Scientist: How does a small protein grip the exposed edge of a β-sheet, where backbone groups need hydrogen-bond partners and nearby aromatic side chains need cover from water? That is the problem at this site on hydroxyisourate hydrolase from Pseudomonadota.

The target sequence is MPGISVHVVDVSRGLPARGMRVEVTRIEPDGTRRRVGGGEIGDGGLLDDGALGRGDGVIAGLYEVELAVGDWFRAQGVDVGQPAFQESIVYRFGHAVPAEHVHLPIKLSPWGVSVWRGH

The starting minibinder, our first parent, is SSLREEIERVAFRIIEILDDEYEGGISLFFGGKEFEIKNEENLEAFFKAVIKAGLSKKQRDSLFLIFEDNPELRELAKRLFELLEREQ

This is the structural model for those sequences.
């Protein structure tokens, strides 16, 4: 099935990263950036963008997912400073086969992030 | 066996687990910098960056929770950090 889904969990507190701002863009060969989706992480930790999750606007290309980690931790009452050690995270990936779904499980803490691209 | 041999054994085991379970790959971020993990050298580079930052034990333990919910993987990551710290 096509689509891009993003799941974000704050593993330092064992909570979904509800409310975190996420943007998903496609990087055109000429460097032009095209927003293809985004929004906030929902109660279950999934990016609240059903259209993107179904593959609307997803073609073969180079993509970036940007997470507003610093703003989010501060809103949670976690003292990460200003700017935080990790103010934002940008994960760039290639998606060559748009019929295949890309699921991005992301685990975060104030000091580090992991992105586990699987099928 | 020597310290370097143990480092290589632990790093290899981590890569083995990642290759078996995550065909799309894994990226680790520290301080916003991406470390795409394809082999033992990439993995060691990530841990060396963490060592240079001088985190407290509490900070490191929190950081290491970013590894997947795989108790073996998390223990191997802690082990590799400790071994590399001794080598540095």
């Amino acid at each position: 099935m096509p689509g891009i889904s993003v799941h974000v969990v704050d593993v330092s507190r064992g909570l979904p990263a509800r409310g975190m701002r996420v943007e998903v863009t496609r990087i055109e060969p000429d460097g032009t950036r095209r927003r293809v989706g985004g929004g906030e992480i929902g109660d279950g930790g999934l990016l609240d963008d059903g259209a993107l999750g179904r593959g609307d606007g997803v073609i073969a290309g180079l993509y970036e997912v940007e997470l507003a980690v610093g703003d989010w931790f501060r809103a949670q009452g976690v003292d990460v400073g200003q700017p935080a050690f990790q103010e934002s995270i940008v994960y760039r990936f290639g998606h060559a086969v748009p019929a295949e779904h890309v699921h991005l499980p992301i685990k975060l803490s104030p000091w580090g992030v992991s992105v586990w691209r699987g099928h | 066996s020597s310290l370097r041999e143990e480092i290589e054994r632990v790093a290899f085991r981590i890569i083995e687990i990642l290759d078996d379970e995550y065909e799309g790959g894994i990226s680790l971020f520290f301080g916003g910098k991406e470390f795409e993990i394809k082999n033992e050298e990439n993995l060691e580079a990530f841990f060396k960056a963490v060592i240079k930052a001088g985190l407290s034990k509490k900070q490191r333990d929190s950081l290491f929770l970013i590894f997947e919910d795989n108790p073996e993987l998390r223990e191997l990551a802690k082990r590799l950090f400790e071994l590399l710290e001794r080598e540095q």

Colleague: Every structure and binding outcome here is a computed prediction, with no measurement behind it. The binder's first strand pairs with the target's strand from Val113 to Arg117, while its helices help cover the target's Trp111 and Trp116.

Scientist: True or false: combining p.Gly31Asn, p.Gln59Trp and p.Glu68Ile weakens binding.

Colleague: True, the prediction is far weaker, with no reliable pose. In the parent, Gln59 on helix 3 rests against the target's Trp111, while loop residues Gly31 and Glu68 only graze the target. Tryptophan may crowd Trp111, or the loop may need glycine's flexibility; this variant cannot separate the causes.

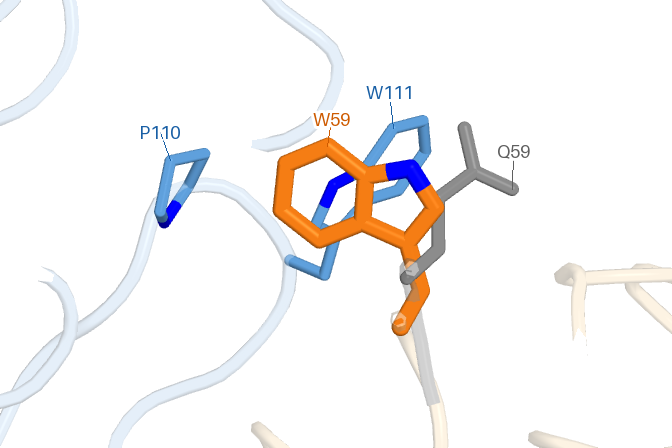
The p.Gln59Trp site near target Pro110 and Trp111, laid onto the parent's pose, with the old side chain gray, the new one orange and target residues blue. In every panel, a dashed line is a polar contact in that particular model; the discussion ignores those that don't recur across predictions.

Scientist: What is the verdict on p.Gly24Tyr with p.Phe30Trp: tighter, looser or the same?

Colleague: Much looser, as modelled, and the binder has no dependable placement. Both positions lie on its pairing strand, where Gly24 makes a backbone hydrogen bond with the target's Arg117 and Phe30 meets Phe85 and Trp111. Added bulk at both ends could keep the strands apart.

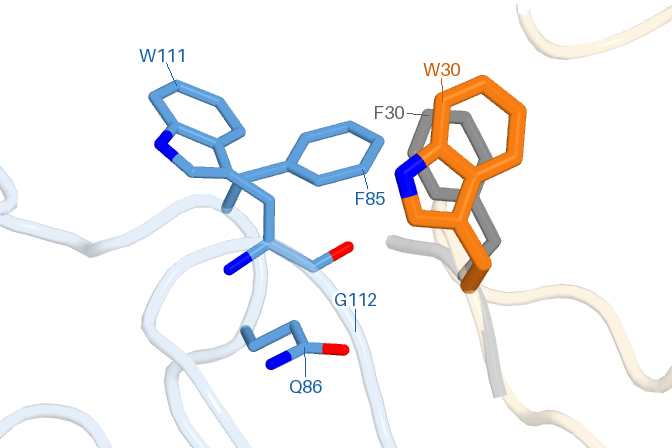
The p.Phe30Trp site with target Phe85, Gln86, Trp111 and Gly112.

Scientist: What outcome is expected for p.Glu23Asp with p.Phe29Leu?

Colleague: Binding is likely impaired. The shorter Asp23 loses its loop's contact with the target's His119. Leu29 keeps the backbone bond to Val113 and still touches Tyr91, but gives up Ile89, Val90 and Val115; the binder's Ser27 also leaves Tyr91. Leucine seems too small for the patch that phenylalanine covers.

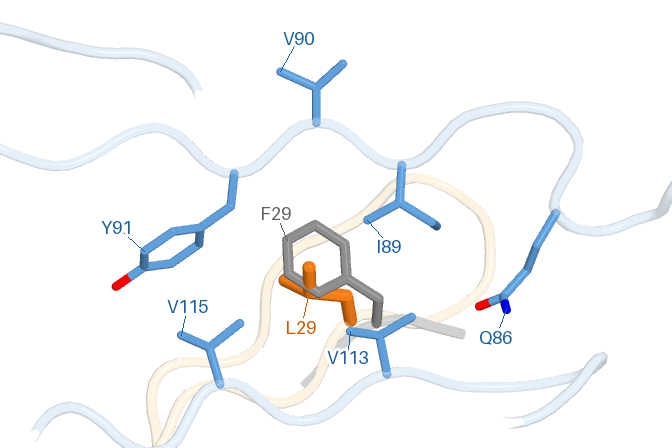
The p.Phe29Leu site with target Ile89, Val90, Tyr91, Val113 and Val115.

Scientist: True or false: p.Leu63Thr with p.Ile66Ala makes a weaker binder.

Colleague: True, predicted binding falls sharply and no convincing complex emerges. On the parent's helix 3, Leu63 covers the target's Trp111 and Gly112, and Ile66 covers Gly112 through Ser114. Shrinking both probably strips away hydrophobic surface that seats the helix.

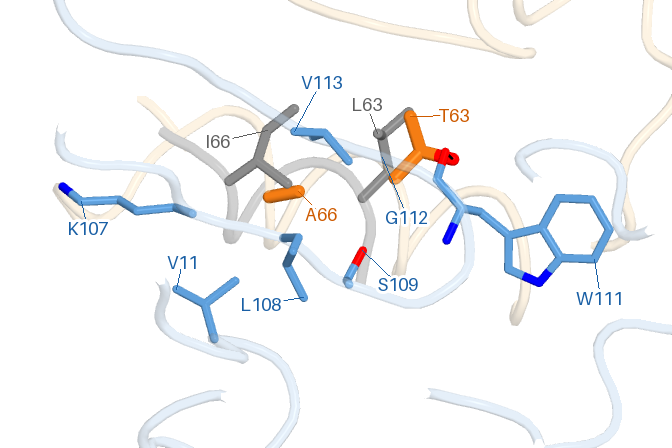
The p.Ile66Ala and p.Leu63Thr sites with target Trp111, Gly112 and Val113.

Scientist: Tighter, looser or unchanged with p.Glu23Tyr, p.Leu55Arg and p.Phe67Tyr?

Colleague: Far looser in the prediction, with the docking left uncertain. The parent's Glu23, Leu55 and Phe67 touch the target's His119, Trp111 and Trp116, respectively. Putting a charge and a hydroxyl into hydrophobic contacts may be costly, though any of the mutations could be responsible.

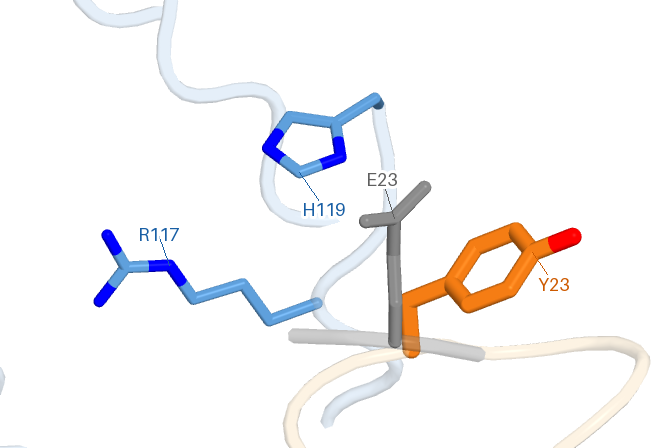
The p.Glu23Tyr site near target Arg117 and His119, laid onto the parent's pose.

Scientist: How should p.Gly24Tyr, p.Phe29Leu and p.Gly31Met compare with the parent?

Colleague: Likely much worse, and no pose can be trusted. Leucine again replaces the ring that spans the target's Ile89 to Tyr91, while bulky residues replace glycines beside Arg117 and Phe85. Less coverage and more crowding would be a plausible explanation.

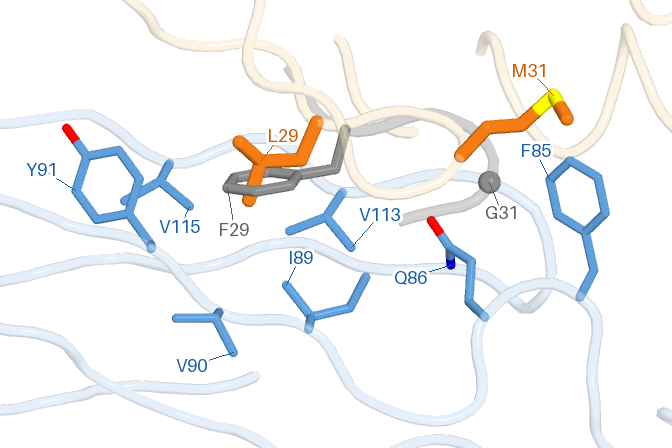
The p.Phe29Leu and p.Gly31Met sites with target Phe85, Gln86, Ile89, Tyr91 and Val113.

Scientist: True or false: p.Glu23Met with p.Glu68Ala loosens the complex.

Colleague: True, it is predicted to be looser. Met23 only brushes the target's His119, and Ala68 settles against Val11, whereas Glu68 grazed Lys107. Removing negative charges near the target's basic residues might hurt, but the contacts alone do not settle it.

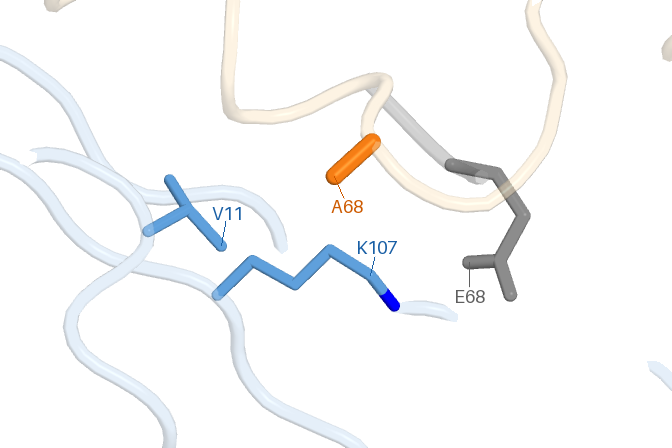
The p.Glu68Ala site with target Val11 and Lys107, the parent laid onto the new pose.

Scientist: Your verdict on p.Ile26Leu, p.Phe30Val and p.Leu65Lys?

Colleague: Tighter, by prediction, so this variant becomes the parent. Leu26 stays on the target's Trp116, and Lys65 on helix 3 still touches Val11. Val30 keeps Phe85 but releases Trp111. Elsewhere, the binder's Gly31 gains a backbone hydrogen bond to Gln86 and Ala53 meets Phe85, although Phe67 leaves Trp116. Valine suits β-strands, and its smaller size may let the next loop approach, but the credit belongs to the set.

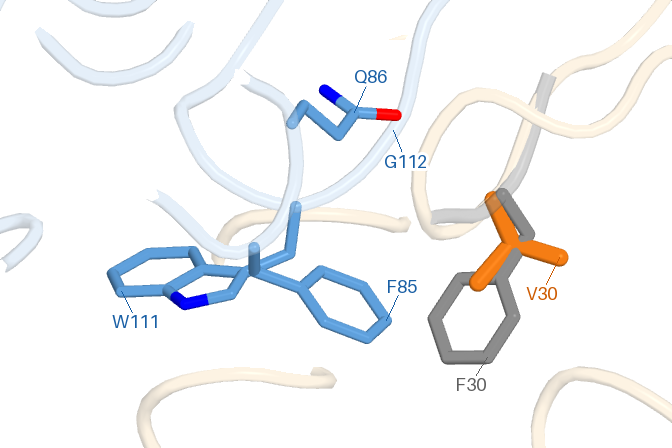
The p.Phe30Val site with target Phe85, Gln86, Trp111 and Gly112.

Scientist: What do you expect from p.Glu21Ala with p.Ile66Leu?

Colleague: Probably weaker binding than the new parent. Position 21, on helix 1, has no lasting target contact in either form. Leu66 keeps the target's Val113 and reaches Lys107, Leu108 and Gly112, but loses Ser114. Isoleucine's shape may fit better, or Glu21 may matter indirectly.

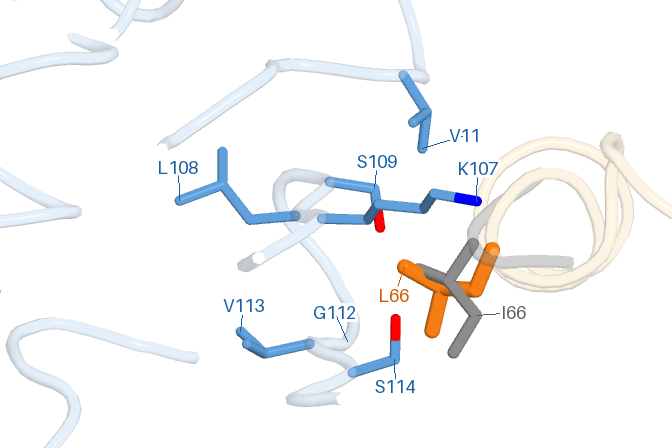
The p.Ile66Leu site with target Lys107, Leu108, Gly112, Val113 and Ser114.

Scientist: True or false: p.Gly24Glu with p.Phe29Tyr reduces affinity.

Colleague: True for the computed affinity, despite new hydrogen bonds. Glu24 bonds to the target's His119 and lies against Arg117, but neighbouring Gly25 loses its backbone bond to Arg117. Tyr29 bonds to the Val90 backbone while losing packing against Val90 and Tyr91. The polar gains apparently fail to repay the lost pairing and packing.

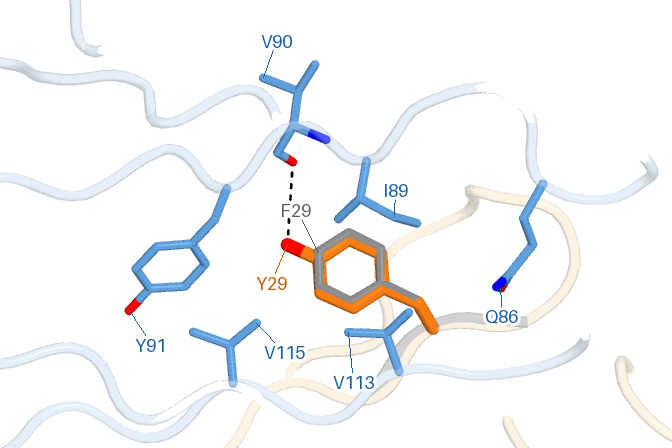
The p.Phe29Tyr site with target Ile89, Val90, Tyr91, Val113 and Val115.

Scientist: Do p.Gly25Gln and p.Gly31Gln give tighter, looser or similar binding?

Colleague: Looser, according to the model. Gln25 preserves the strand's backbone bond to the target's Arg117. Gln31 leans on Phe85 but lacks the bond Gly31 made to Gln86. That points toward the loop, where glycine can adopt backbone angles that other residues resist.

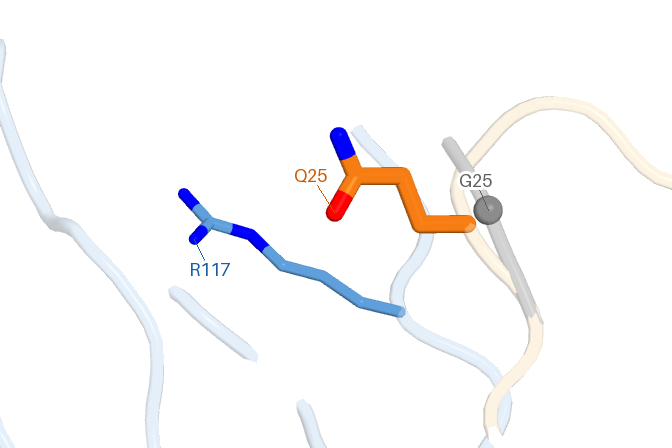
The p.Gly25Gln site with target Arg117.

Scientist: What is the outlook for p.Val30Tyr with p.Ser62Pro?

Colleague: Binding is likely to be severely impaired, with no credible pose. The parent's Val30 touches the target's Phe85, and Ser62 touches Trp111. Tyrosine may crowd the strand's end, while proline, lacking a backbone NH, could distort helix 3.

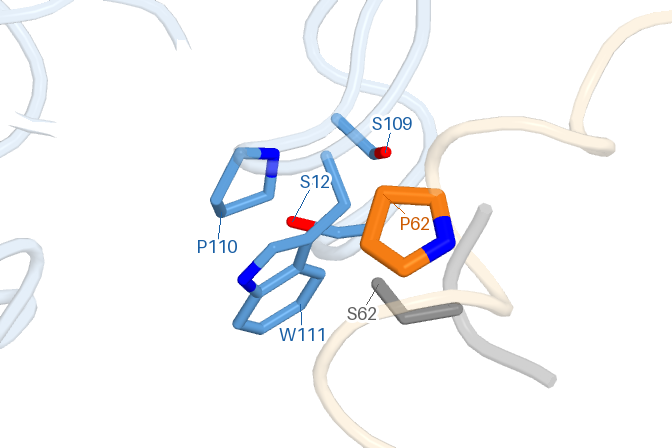
The p.Ser62Pro site near target Ser12, Ser109, Pro110 and Trp111, laid onto the parent's pose.

Scientist: True or false: p.Ser27Leu, p.Phe29Leu and p.Gln59Trp together weaken binding.

Colleague: True, and the predicted loss is large, leaving the binder's placement unresolved. Ser27 and Phe29 both touch the target's Tyr91 in the parent, and Gln59 touches Trp111. Reshaping both aromatic contacts may be too disruptive. Leu29 and Trp59 have appeared in other weakened variants, though never alone.

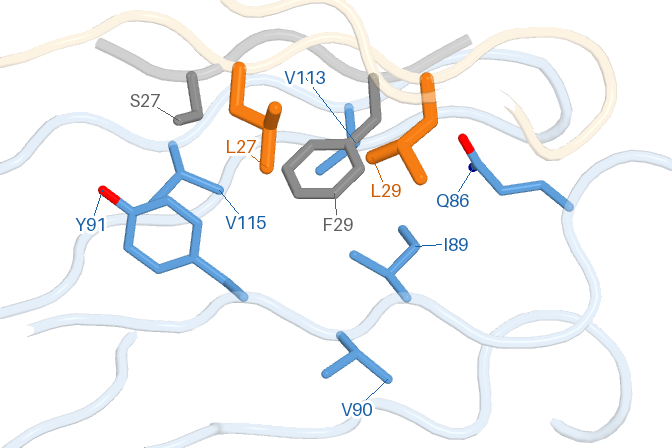
The p.Phe29Leu and p.Ser27Leu sites with target Ile89, Val90, Tyr91, Val113 and Val115.

Scientist: How would you call p.Tyr22Leu with p.Ser27Thr: tighter, looser or the same?

Colleague: Tighter, as computed, and both mutations carry into the next parent. Leu22, in the loop before the strand, keeps the target's Trp116 and adds His119. Thr27 retains serine's contact with Tyr91 and backbone bond to Val115, while the binder's Phe29 slips off Val115. Leucine may fit its corner better, and threonine's β-branching may steady the strand; either could account for the gain.

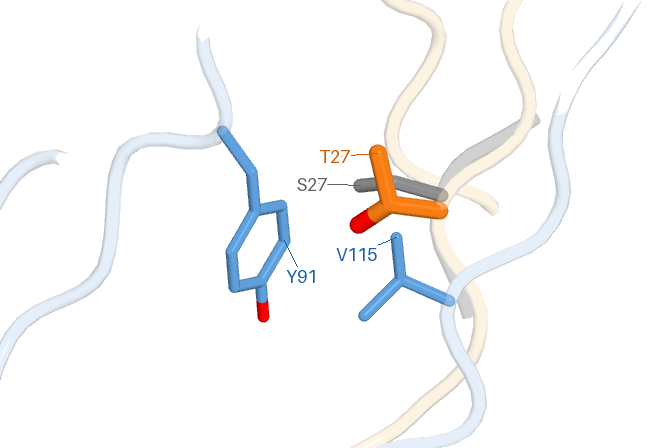
The p.Ser27Thr site with target Tyr91 and Val115.

Scientist: What is expected of p.Glu23Met with p.Phe29Tyr?

Colleague: Likely a steep decline, without a well-defined complex. The parent's Glu23 only skims the target's Arg117 and Gly118, whereas Phe29 covers Ile89, Val90, Tyr91 and Val113. A hydroxyl may disturb that patch, but each mutation has appeared in a variant that still docks, so the severity is unexplained.

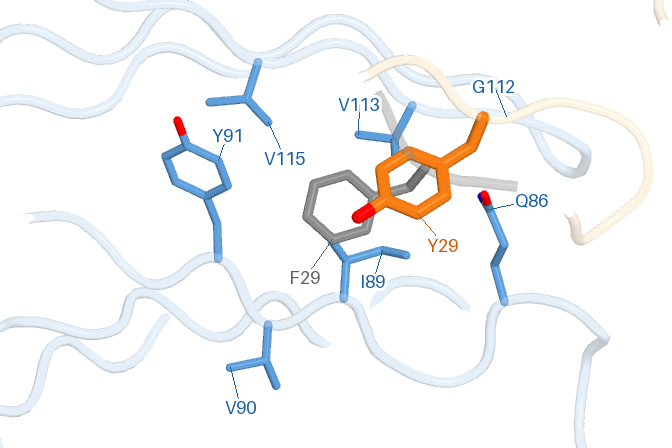
The p.Phe29Tyr site with target Ile89, Val90, Tyr91 and Val113.

Scientist: True or false: p.Glu21Ala with p.Gly31Ser makes binding weaker.

Colleague: True, far weaker in the prediction. Ala21 drops a glancing contact with the target's His119. Ser31 touches Phe85 but loses glycine's backbone bonds to Gln86 and Trp111. The binder's Val30 also leaves Phe85, and Gly32 loses its bond to Gln86. Even a small side chain seems to upset this loop, though Ala21 may contribute.

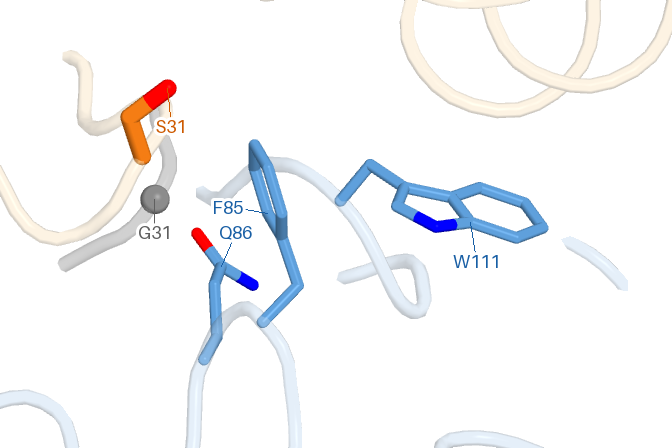
The p.Gly31Ser site with target Phe85, Gln86 and Trp111.

Scientist: And the verdict on p.Gly24Glu, p.Thr27Ser and p.Phe29Tyr?

Colleague: Looser, as predicted. Glu24 trades a backbone bond to the target's Arg117 for a salt bridge, and Ser27 keeps threonine's contacts. Tyr29 again bonds to the Val90 backbone at the expense of packing on Val90 and Tyr91, while the binder's Gly32 loses Gln86. An exposed salt bridge competes with water and may be poor compensation.

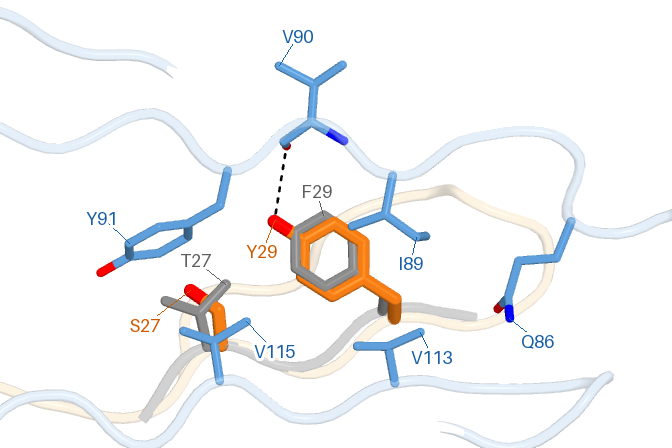
The p.Phe29Tyr and p.Thr27Ser sites with target Ile89, Val90, Tyr91, Val113 and Val115.

Scientist: How is p.Glu23Met with p.Ser62Gln expected to fare?

Colleague: Likely far worse than the parent, with no trustworthy pose. Glutamine may be too long where Ser62 sits against the target's Trp111. However, every variant with Met23 is predicted weaker, so the lost charge near Arg117 could also matter.

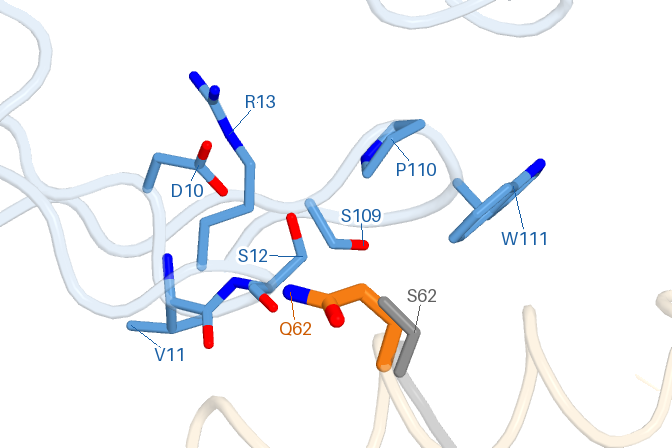
The p.Ser62Gln site near target Val11, Ser12, Ser109, Pro110 and Trp111, laid onto the parent's pose.

Scientist: Which design comes out best overall?

Colleague: The one carrying p.Tyr22Leu, p.Ile26Leu, p.Ser27Thr, p.Phe30Val and p.Leu65Lys. It is predicted to bind far better than the start, with a confidently modelled interface.

Its sequence is SSLREEIERVAFRIIEILDDELEGGLTLFVGGKEFEIKNEENLEAFFKAVIKAGLSKKQRDSLFKIFEDNPELRELAKRLFELLEREQ

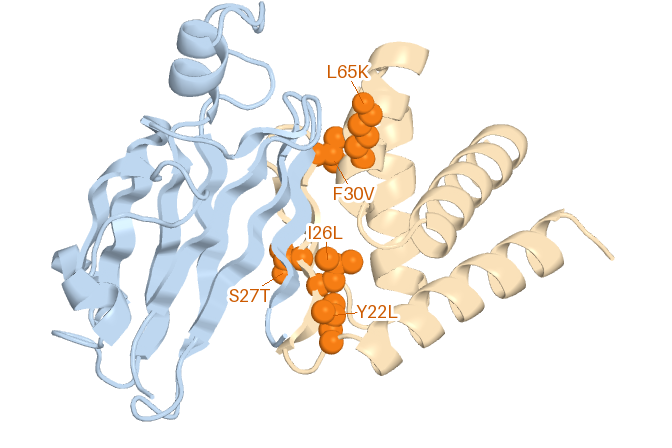
The whole final complex, with the target pale blue, the binder pale orange and side chains that differ from the start as orange spheres.

Scientist: So what does this target want from a binder?

Colleague: The predictions favor a strand whose backbone pairs with the target's Val113, Val115 and Arg117. On the binder, that goes with Gly24 and Gly25, a compact Thr27, a nonpolar aromatic ring at 29, and a small Val30 followed by glycines that bond to the target's Gln86.

They also favor hydrophobic cover. The binder's Leu18, Leu22, Leu26, Phe67 and Leu73 surround the target's Trp116; Leu55 and Leu63 join Gln59 and a small Ser62 at Trp111; and Ile66 lies over Val113 and Ser114. At the rim, the binder's Asp69 forms a salt bridge with Lys107, and Glu23 seems worth keeping.

Since the mutations come in groups, the cautions are inferences: avoid side chains at binder positions 24 and 31, leucine or tyrosine at 29, extra bulk at 30, 59 or 62, and shrinking 63 and 66. Above all, the predictions discourage trading backbone pairing or close packing for a new polar side-chain contact.